The binder covered a largely hydrophobic surface on a flavodoxin-like domain-containing protein from unclassified Clostridia, spanning a helix and the loops beside it. All structures and binding effects described here are a model's predictions, and none was measured.

Target sequence: MKILIAYYSKTGNTQFVAEKLAEELSKENTVEVKKIELKKPLGIFKGSWEAIRGKEPEILDLGISPADYDMVCIGCPIWAFNPHPAFNSIVSQCGSLSGIKTAVFATHGGQKKNALGKMVERVKDKGAEKVLYADFMVEDKEKTARKIESFAINLLSGF

Starting binder: MSRYDAMTPGELLAEVERLQNELAARYGSDPEMRRKLRRMAARSPRAAKFVAHFLEAILLTVG

Here is the predicted structure of the unmutated complex.
Amino acid sequence: MKILIAYYSKTGNTQFVAEKLAEELSKENTVEVKKIELKKPLGIFKGSWEAIRGKEPEILDLGISPADYDMVCIGCPIWAFNPHPAFNSIVSQCGSLSGIKTAVFATHGGQKKNALGKMVERVKDKGAEKVLYADFMVEDKEKTARKIESFAINLLSGF
Amino acid sequence: MSRYDAMTPGELLAEVERLQNELAARYGSDPEMRRKLRRMAARSPRAAKFVAHFLEAILLTVG
Repeated sequence: MKILIAYYSKTGNTQFVAEKLAEELSKENTVEVKKIELKKPLGIFKGSWEAIRGKEPEILDLGISPADYDMVCIGCPIWAFNPHPAFNSIVSQCGSLSGIKTAVFATHGGQKKNALGKMVERVKDKGAEKVLYADFMVEDKEKTARKIESFAINLLSGF
Repeated sequence: MSRYDAMTPGELLAEVERLQNELAARYGSDPEMRRKLRRMAARSPRAAKFVAHFLEAILLTVG
């Protein structure tokens, strides 16, 4: 398969998950990894407020078309019990996800409430049907690496 | 029902300061934002609860 992993990362935790996921999936697939950058950096306070409000901050152009891939995985950190607002911007720029295997993933420091559910709903609003998802607390890197491996297996067999 | 609903106004303001200290220890000081949030919290017990909930949400999730 041709797989896109698009993600936003502020502190490196989401980047760690995205890179390990790409490593696992690349064993038998073509994987492209896109790190999304904000046009203007968001601090933790303003960024958390925008996460709560469901804002879509400006991102640098993705240059992606989901139709070029068999699978799209979109990741972000969780801030203030919500997906980081960059996730909203990535999904908004994707266009239609109809007919594309879609997954979302998130990193957090311990609590998430319904942030994953909000992420799933946003990609479904773009036409994704069955959405696979996972969350990761990156504090224990070996446990997290095993959970990333399990998620990769589910992505390849769970659609 | 949050734990903040059982606090007096004085306890709420003290809790806002405690949460700000914890955030500063983890993510560095932001004196301008700290002052803005302190001013907002001082407006009413409802505003102080909002500020406390906001700070706690950051502390519990960012990682």

The binder, a 63-residue miniprotein, had three helices. All three met the target's Phe45, while the third also ran past target Trp49 and Ile52 to the loops bearing Ala80, Phe81 and Gln111. Every mutation below was made in the binder, on the best design so far.

## Candidate 1: L60Y

Leu60, late in the third helix, packed against target Phe81 and Gln111 and shared a backbone hydrogen bond with Gln111. Tyrosine here was predicted to weaken binding. No reliable pose emerged, perhaps because the rigid ring fitted poorly between those residues.

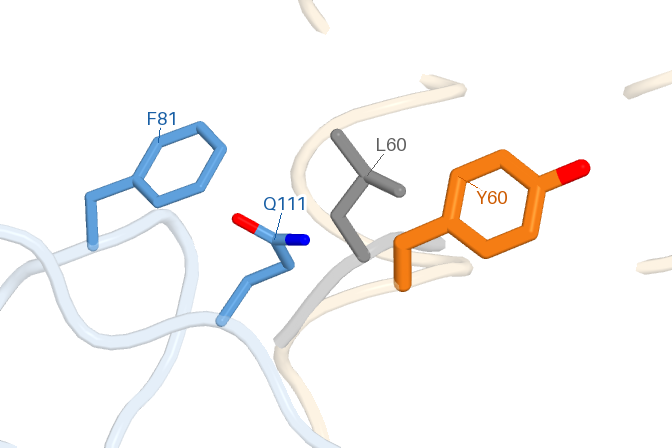
L60Y beside target Phe81 and Gln111, with the old side chain gray, the new one orange and target residues blue. Only one of the repeated predictions is pictured each time, with dashes for its possible hydrogen bonds; only those that persist from model to model count as bonds in the text.

## Candidate 2: M33Q, L37Q, A57R

Met33 and Leu37, in the second helix, touched target Phe45, and Ala57, in the third, faced target Ala80 and Phe81. Predicted affinity was essentially unchanged, so the starting design stayed. Both glutamines still met Phe45, and Arg57 added target Ile52 and a hydrogen bond to the Ala80 backbone. Those gains may have offset reduced hydrophobic packing.

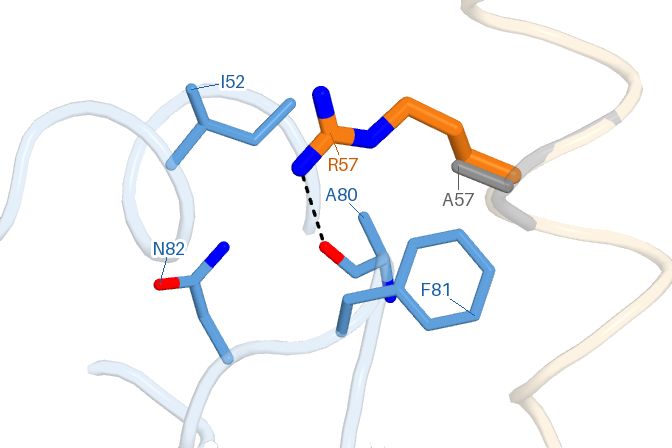
A57R with target Ile52, Ala80, Phe81 and Asn82.

## Candidate 3: L60F

Phenylalanine took the place of Leu60 against target Phe81 and Gln111. This candidate was less likely to bind, by the model, and had no dependable pose. Since phenylalanine lacks tyrosine's hydroxyl, the ring itself was the probable difficulty in both.

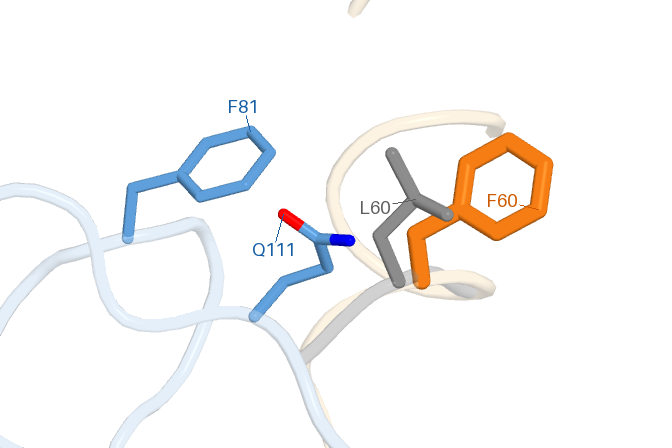
L60F near target Phe81 and Gln111.

## Candidate 4: L23M, L37V, A57L

Leu23, in the first helix, and Leu37 rested on target Phe45, with Ala57 against target Ala80 and Phe81. Expected binding hardly moved, and the mutations were dropped. Met23 shifted to target Ile44, while Val37 and Leu57 kept their partners. The binder's Thr61 lost its backbone hydrogen bond to target Gly109, suggesting some rearrangement near the tail.

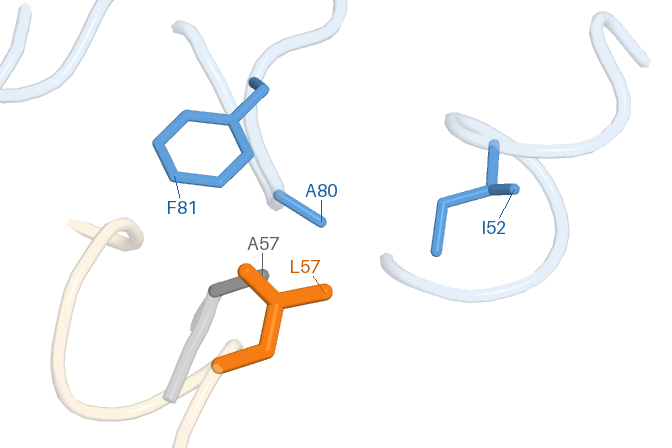
A57L with target Ile52, Ala80 and Phe81.

## Candidate 5: F54S, L59K, V62F

Phe54, in the third helix, spanned target Phe45, Ser48, Trp49 and Ile52. Leu59 had no steady partner, and Val62, in the tail, met target Ile44 and Trp79. The combination was expected to be a stronger binder and became the best design so far.

Ser54 kept only Trp49, Lys59 stayed clear of the target, and Phe62 just grazed Trp79. The binder's Met33 and Leu37 gained Trp49, hinting at a shifted pose, but the contacts did not readily explain the gain.

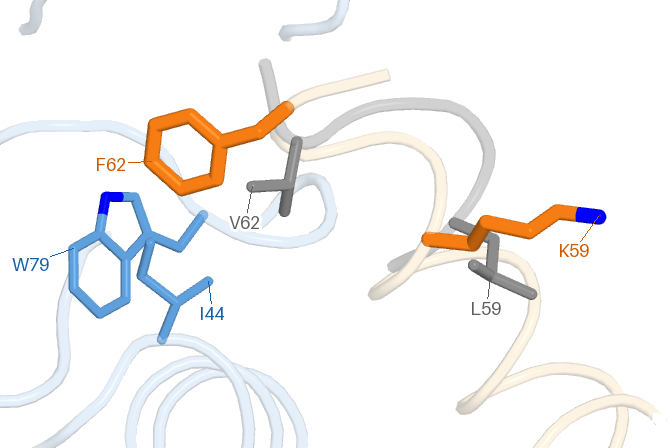
V62F and L59K with target Ile44 and Trp79, the old binder laid onto the new pose.

## Candidate 6: S29D, S54F, T61S

Ser29, in the loop after the first helix, had no steady contact, and Ser54 touched target Trp49. Thr61 lay against target Trp79 and hydrogen-bonded to the target's Ala80 backbone. Predicted affinity was higher, and all three mutations were carried forward.

Asp29 made no lasting contact, but Phe54 covered target Ser48, Trp49 and Ile52. Ser61 hydrogen-bonded to the backbones of target Ala80 and Phe81 and, through its own backbone, to Gly109. The binder's Gln20, Ala24 and Asp30 also gained target Phe45. Either the restored ring or the slimmer hydroxyl side chain could have helped.

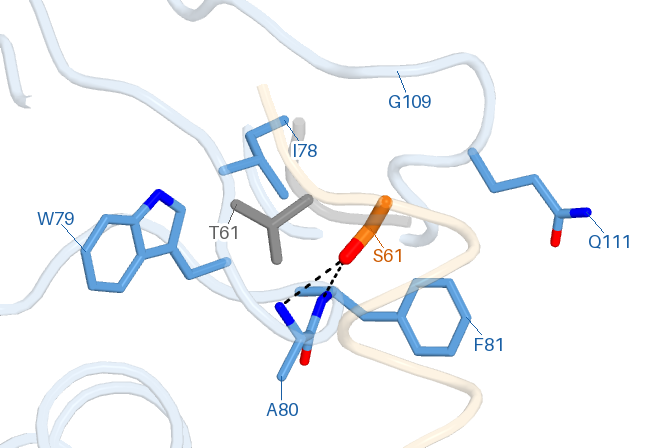
T61S among target Ile78, Trp79, Ala80, Phe81, Gly109 and Gln111, the old binder laid onto the new pose.

## Candidate 7: I58F

Ile58, in the third helix, packed against target Ile44 and Ser48. With phenylalanine, the design was expected to be a much weaker binder. The model could not place it confidently, plausibly because the ring was too large for that space.

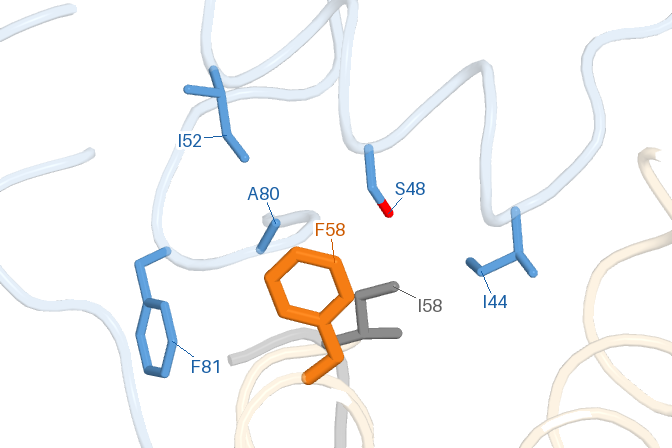
I58F with target Ile44, Ser48, Ile52, Ala80 and Phe81.

## Candidate 8: R34S

Arg34, in the second helix, leaned on target Phe45. Shortening it left predicted affinity about level, and arginine was retained. Ser34 scarcely reached Phe45, but the binder's Leu37 moved onto it and Asp30 gained a hydrogen bond to the backbone of target Lys46, possibly compensating.

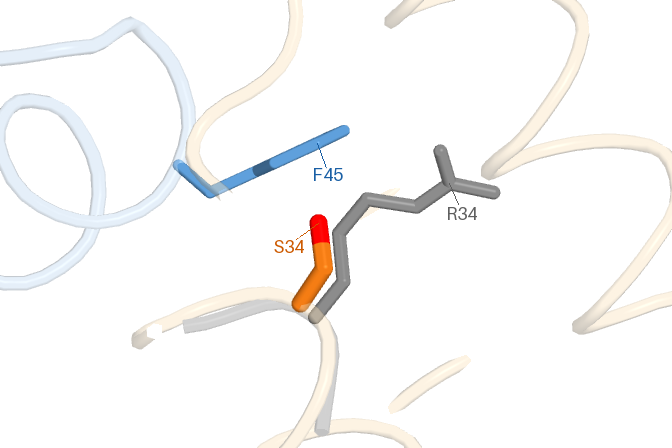
R34S beside target Phe45.

## Candidate 9: R34L, F50W, I58V

Arg34 touched target Phe45, Phe50 in the third helix touched target Trp49, and Ile58 met target Ile44 and Ser48. Together the mutations were predicted to weaken binding greatly. Leu34 and Trp50 kept their partners, while Val58 lost Ser48 and the binder's Gln20 left Phe45. Looser packing may have contributed, though no single mutation could be blamed.

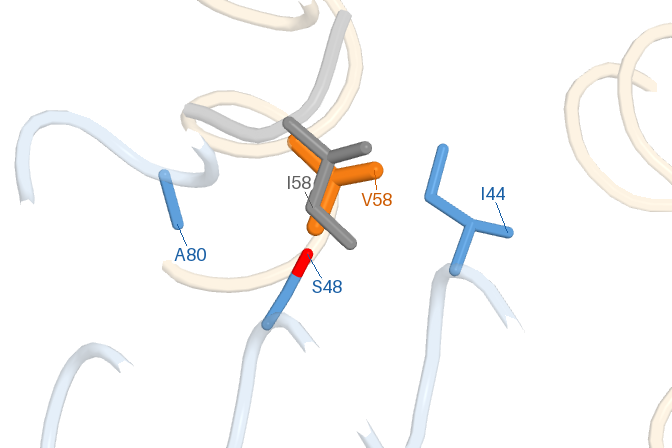
I58V with target Ile44, Ser48 and Ala80.

## Candidate 10: L37D, A57I, F62K

Leu37 lay on target Trp49, and Ala57 on target Ala80 and Phe81. Phe62 by now touched target Thr11, Ile44 and Trp79, with a backbone hydrogen bond to Gly109. By the model, this candidate was far less likely to bind. No convincing pose was found; charges facing hydrophobic groups and crowding at position 57 were both possible causes.

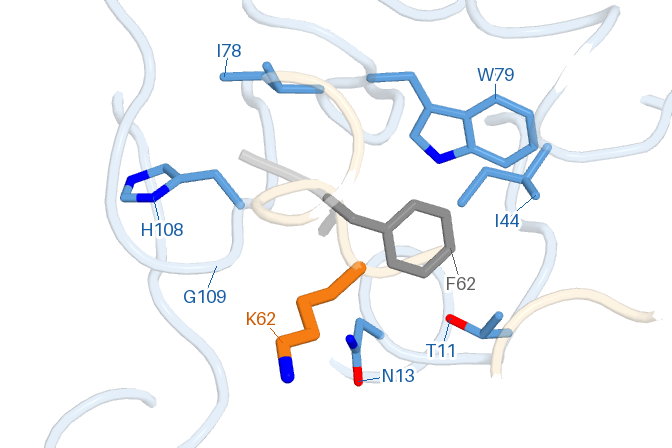
F62K near target Thr11, Ile44, Trp79 and Gly109, the variant laid onto the earlier design's pose.

## Candidate 11: D30E

Asp30, in the loop between the first two helices, touched only target Phe45. Glutamate was predicted to strengthen binding and was kept. Glu30 packed on target Gly43 and Phe45 and hydrogen-bonded to the backbones of Ile44, Phe45 and Lys46. The extra methylene probably let the carboxylate reach the free amides at the start of the target helix, a favorable site for negative charge.

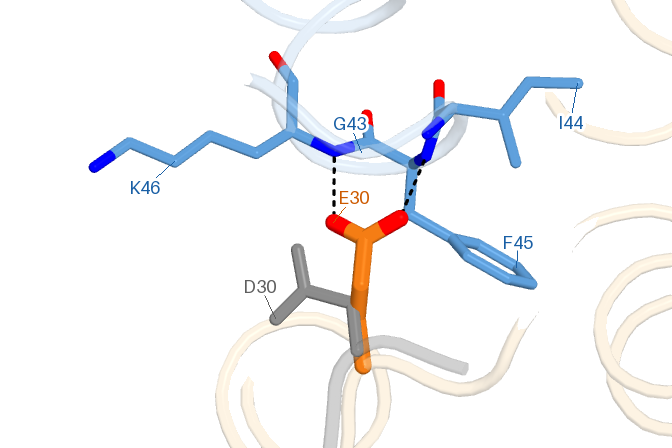
D30E with target Gly43, Ile44, Phe45 and Lys46.

## Candidate 12: S61L

Ser61 hydrogen-bonded to the backbones of target Ala80, Phe81 and Gly109. Predicted affinity was far lower with leucine, and the pose became uncertain. Unlike serine or threonine, leucine has no hydroxyl to offer, and its bulk probably crowded these loops.

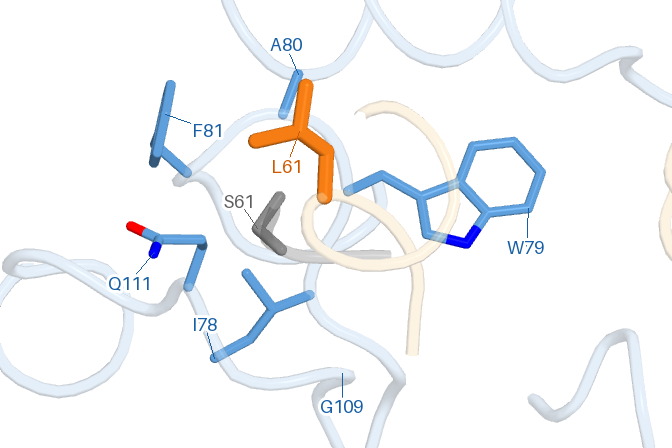
S61L among target Ile78, Trp79, Ala80, Phe81, Gly109 and Gln111.

## Candidate 13: E30V, M33Y, R34M

Glu30 held the backbone of target Ile44 through Lys46, Met33 touched target Phe45, Lys46 and Trp49, and Arg34 met Phe45. The result was expected to be a far weaker binder. Val30 had no steady contact, Tyr33 lost Trp49, and Met34 stayed on Phe45. The binder's Asp29 picked up a hydrogen bond to the Ile44 backbone, but its Leu37 and Met40 left Trp49. Losing the glutamate and uncovering Trp49 may both have mattered.

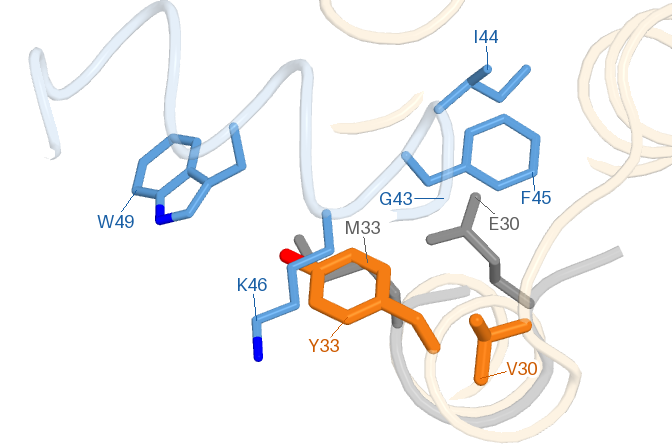
M33Y and E30V with target Gly43, Ile44, Phe45, Lys46 and Trp49.

## Candidate 14: L23A

Leu23 packed against target Phe45. Trimming it to alanine was predicted to weaken binding sharply. Ala23 still touched the ring, but the binder's Gln20 no longer did, and its distant Leu60 and Ser61 lost hydrogen bonds to target Gln111 and Phe81. A large side chain here may have helped seat the whole binder.

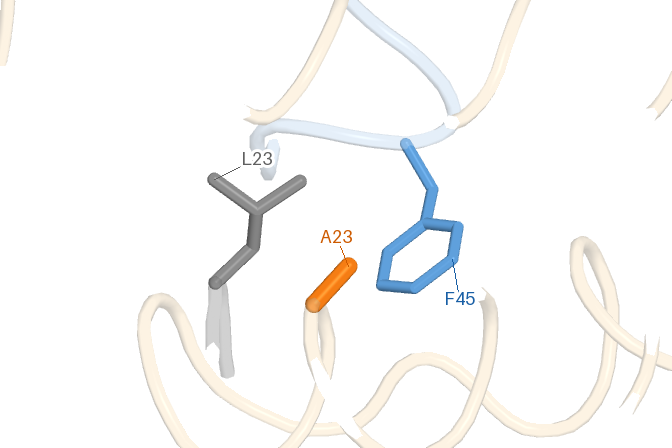
L23A beside target Phe45.

## Candidate 15: F62V

Phe62 contacted target Thr11, Ile44 and Trp79, with a backbone hydrogen bond to Gly109. Restoring valine made the design more likely to bind, by the model, and it became the best design so far. Val62 kept only Ile44 and Trp79, and the binder's Gly63 lost hydrogen bonds to target Ile78 and Thr107. These losses did not explain the gain, although a smaller residue may have eased strain.

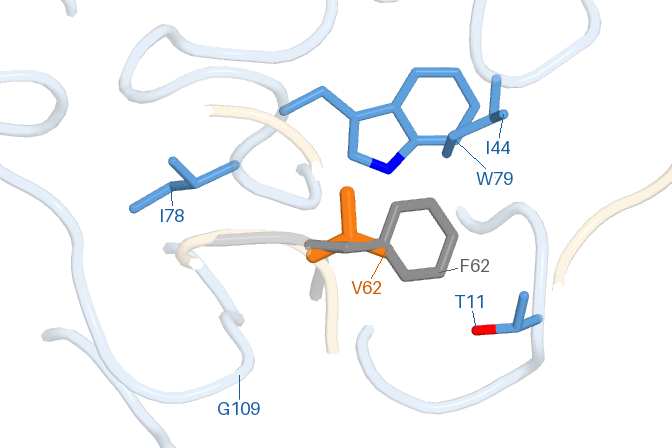
F62V with target Thr11, Ile44, Ile78, Trp79 and Gly109.

## Candidate 16: A57L

Ala57 sat against target Ala80 and Phe81. With leucine as the sole mutation, predicted affinity fell steeply. Leu57 kept both partners, but the binder's Leu60 lost target Gln111, and Ser61 traded its side-chain hydrogen bond to Ala80 for a backbone one. The added bulk probably displaced the helix end. Leucine and arginine had been tolerated earlier, but with Thr61 and other mutations present, so room here seemed to depend on context.

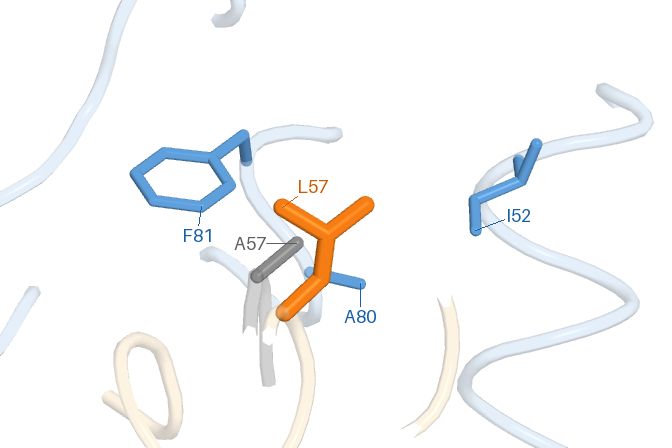
A57L with target Ile52, Ala80 and Phe81.

## What the target favored

Candidate 15 was the best overall. It carried S29D, D30E, L59K and T61S, had a confidently modelled interface, and was expected to be a much stronger binder than the starting design.

Final binder: MSRYDAMTPGELLAEVERLQNELAARYGDEPEMRRKLRRMAARSPRAAKFVAHFLEAIKLSVG

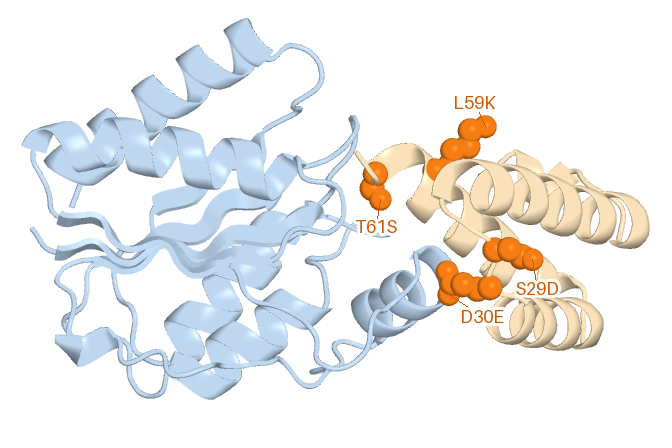
The final complex, with the target pale blue, the binder pale orange and side chains that differ from the start as orange spheres.

The predictions favored hydrophobic cover for the target helix, with binder Leu23, Met33 and Leu55 around target Phe45, and binder Met33, Leu37, Met40, Phe50 and Phe54 around target Trp49. They also favored polar groups that reached target backbone: glutamate at binder position 30 for Ile44 through Lys46, and a small hydroxyl side chain at 61 for Ala80 and Phe81.

Near the binder's tail, modest aliphatic residues fared best in the model: Ala57, Ile58, Leu60 and Val62. Binder position 34 tolerated serine, and positions 29 and 59 made no steady contact in the final design. The predictions argued against rings at 58 or 60, leucine at 61, alanine at 23 and, in the final setting, added bulk at 57.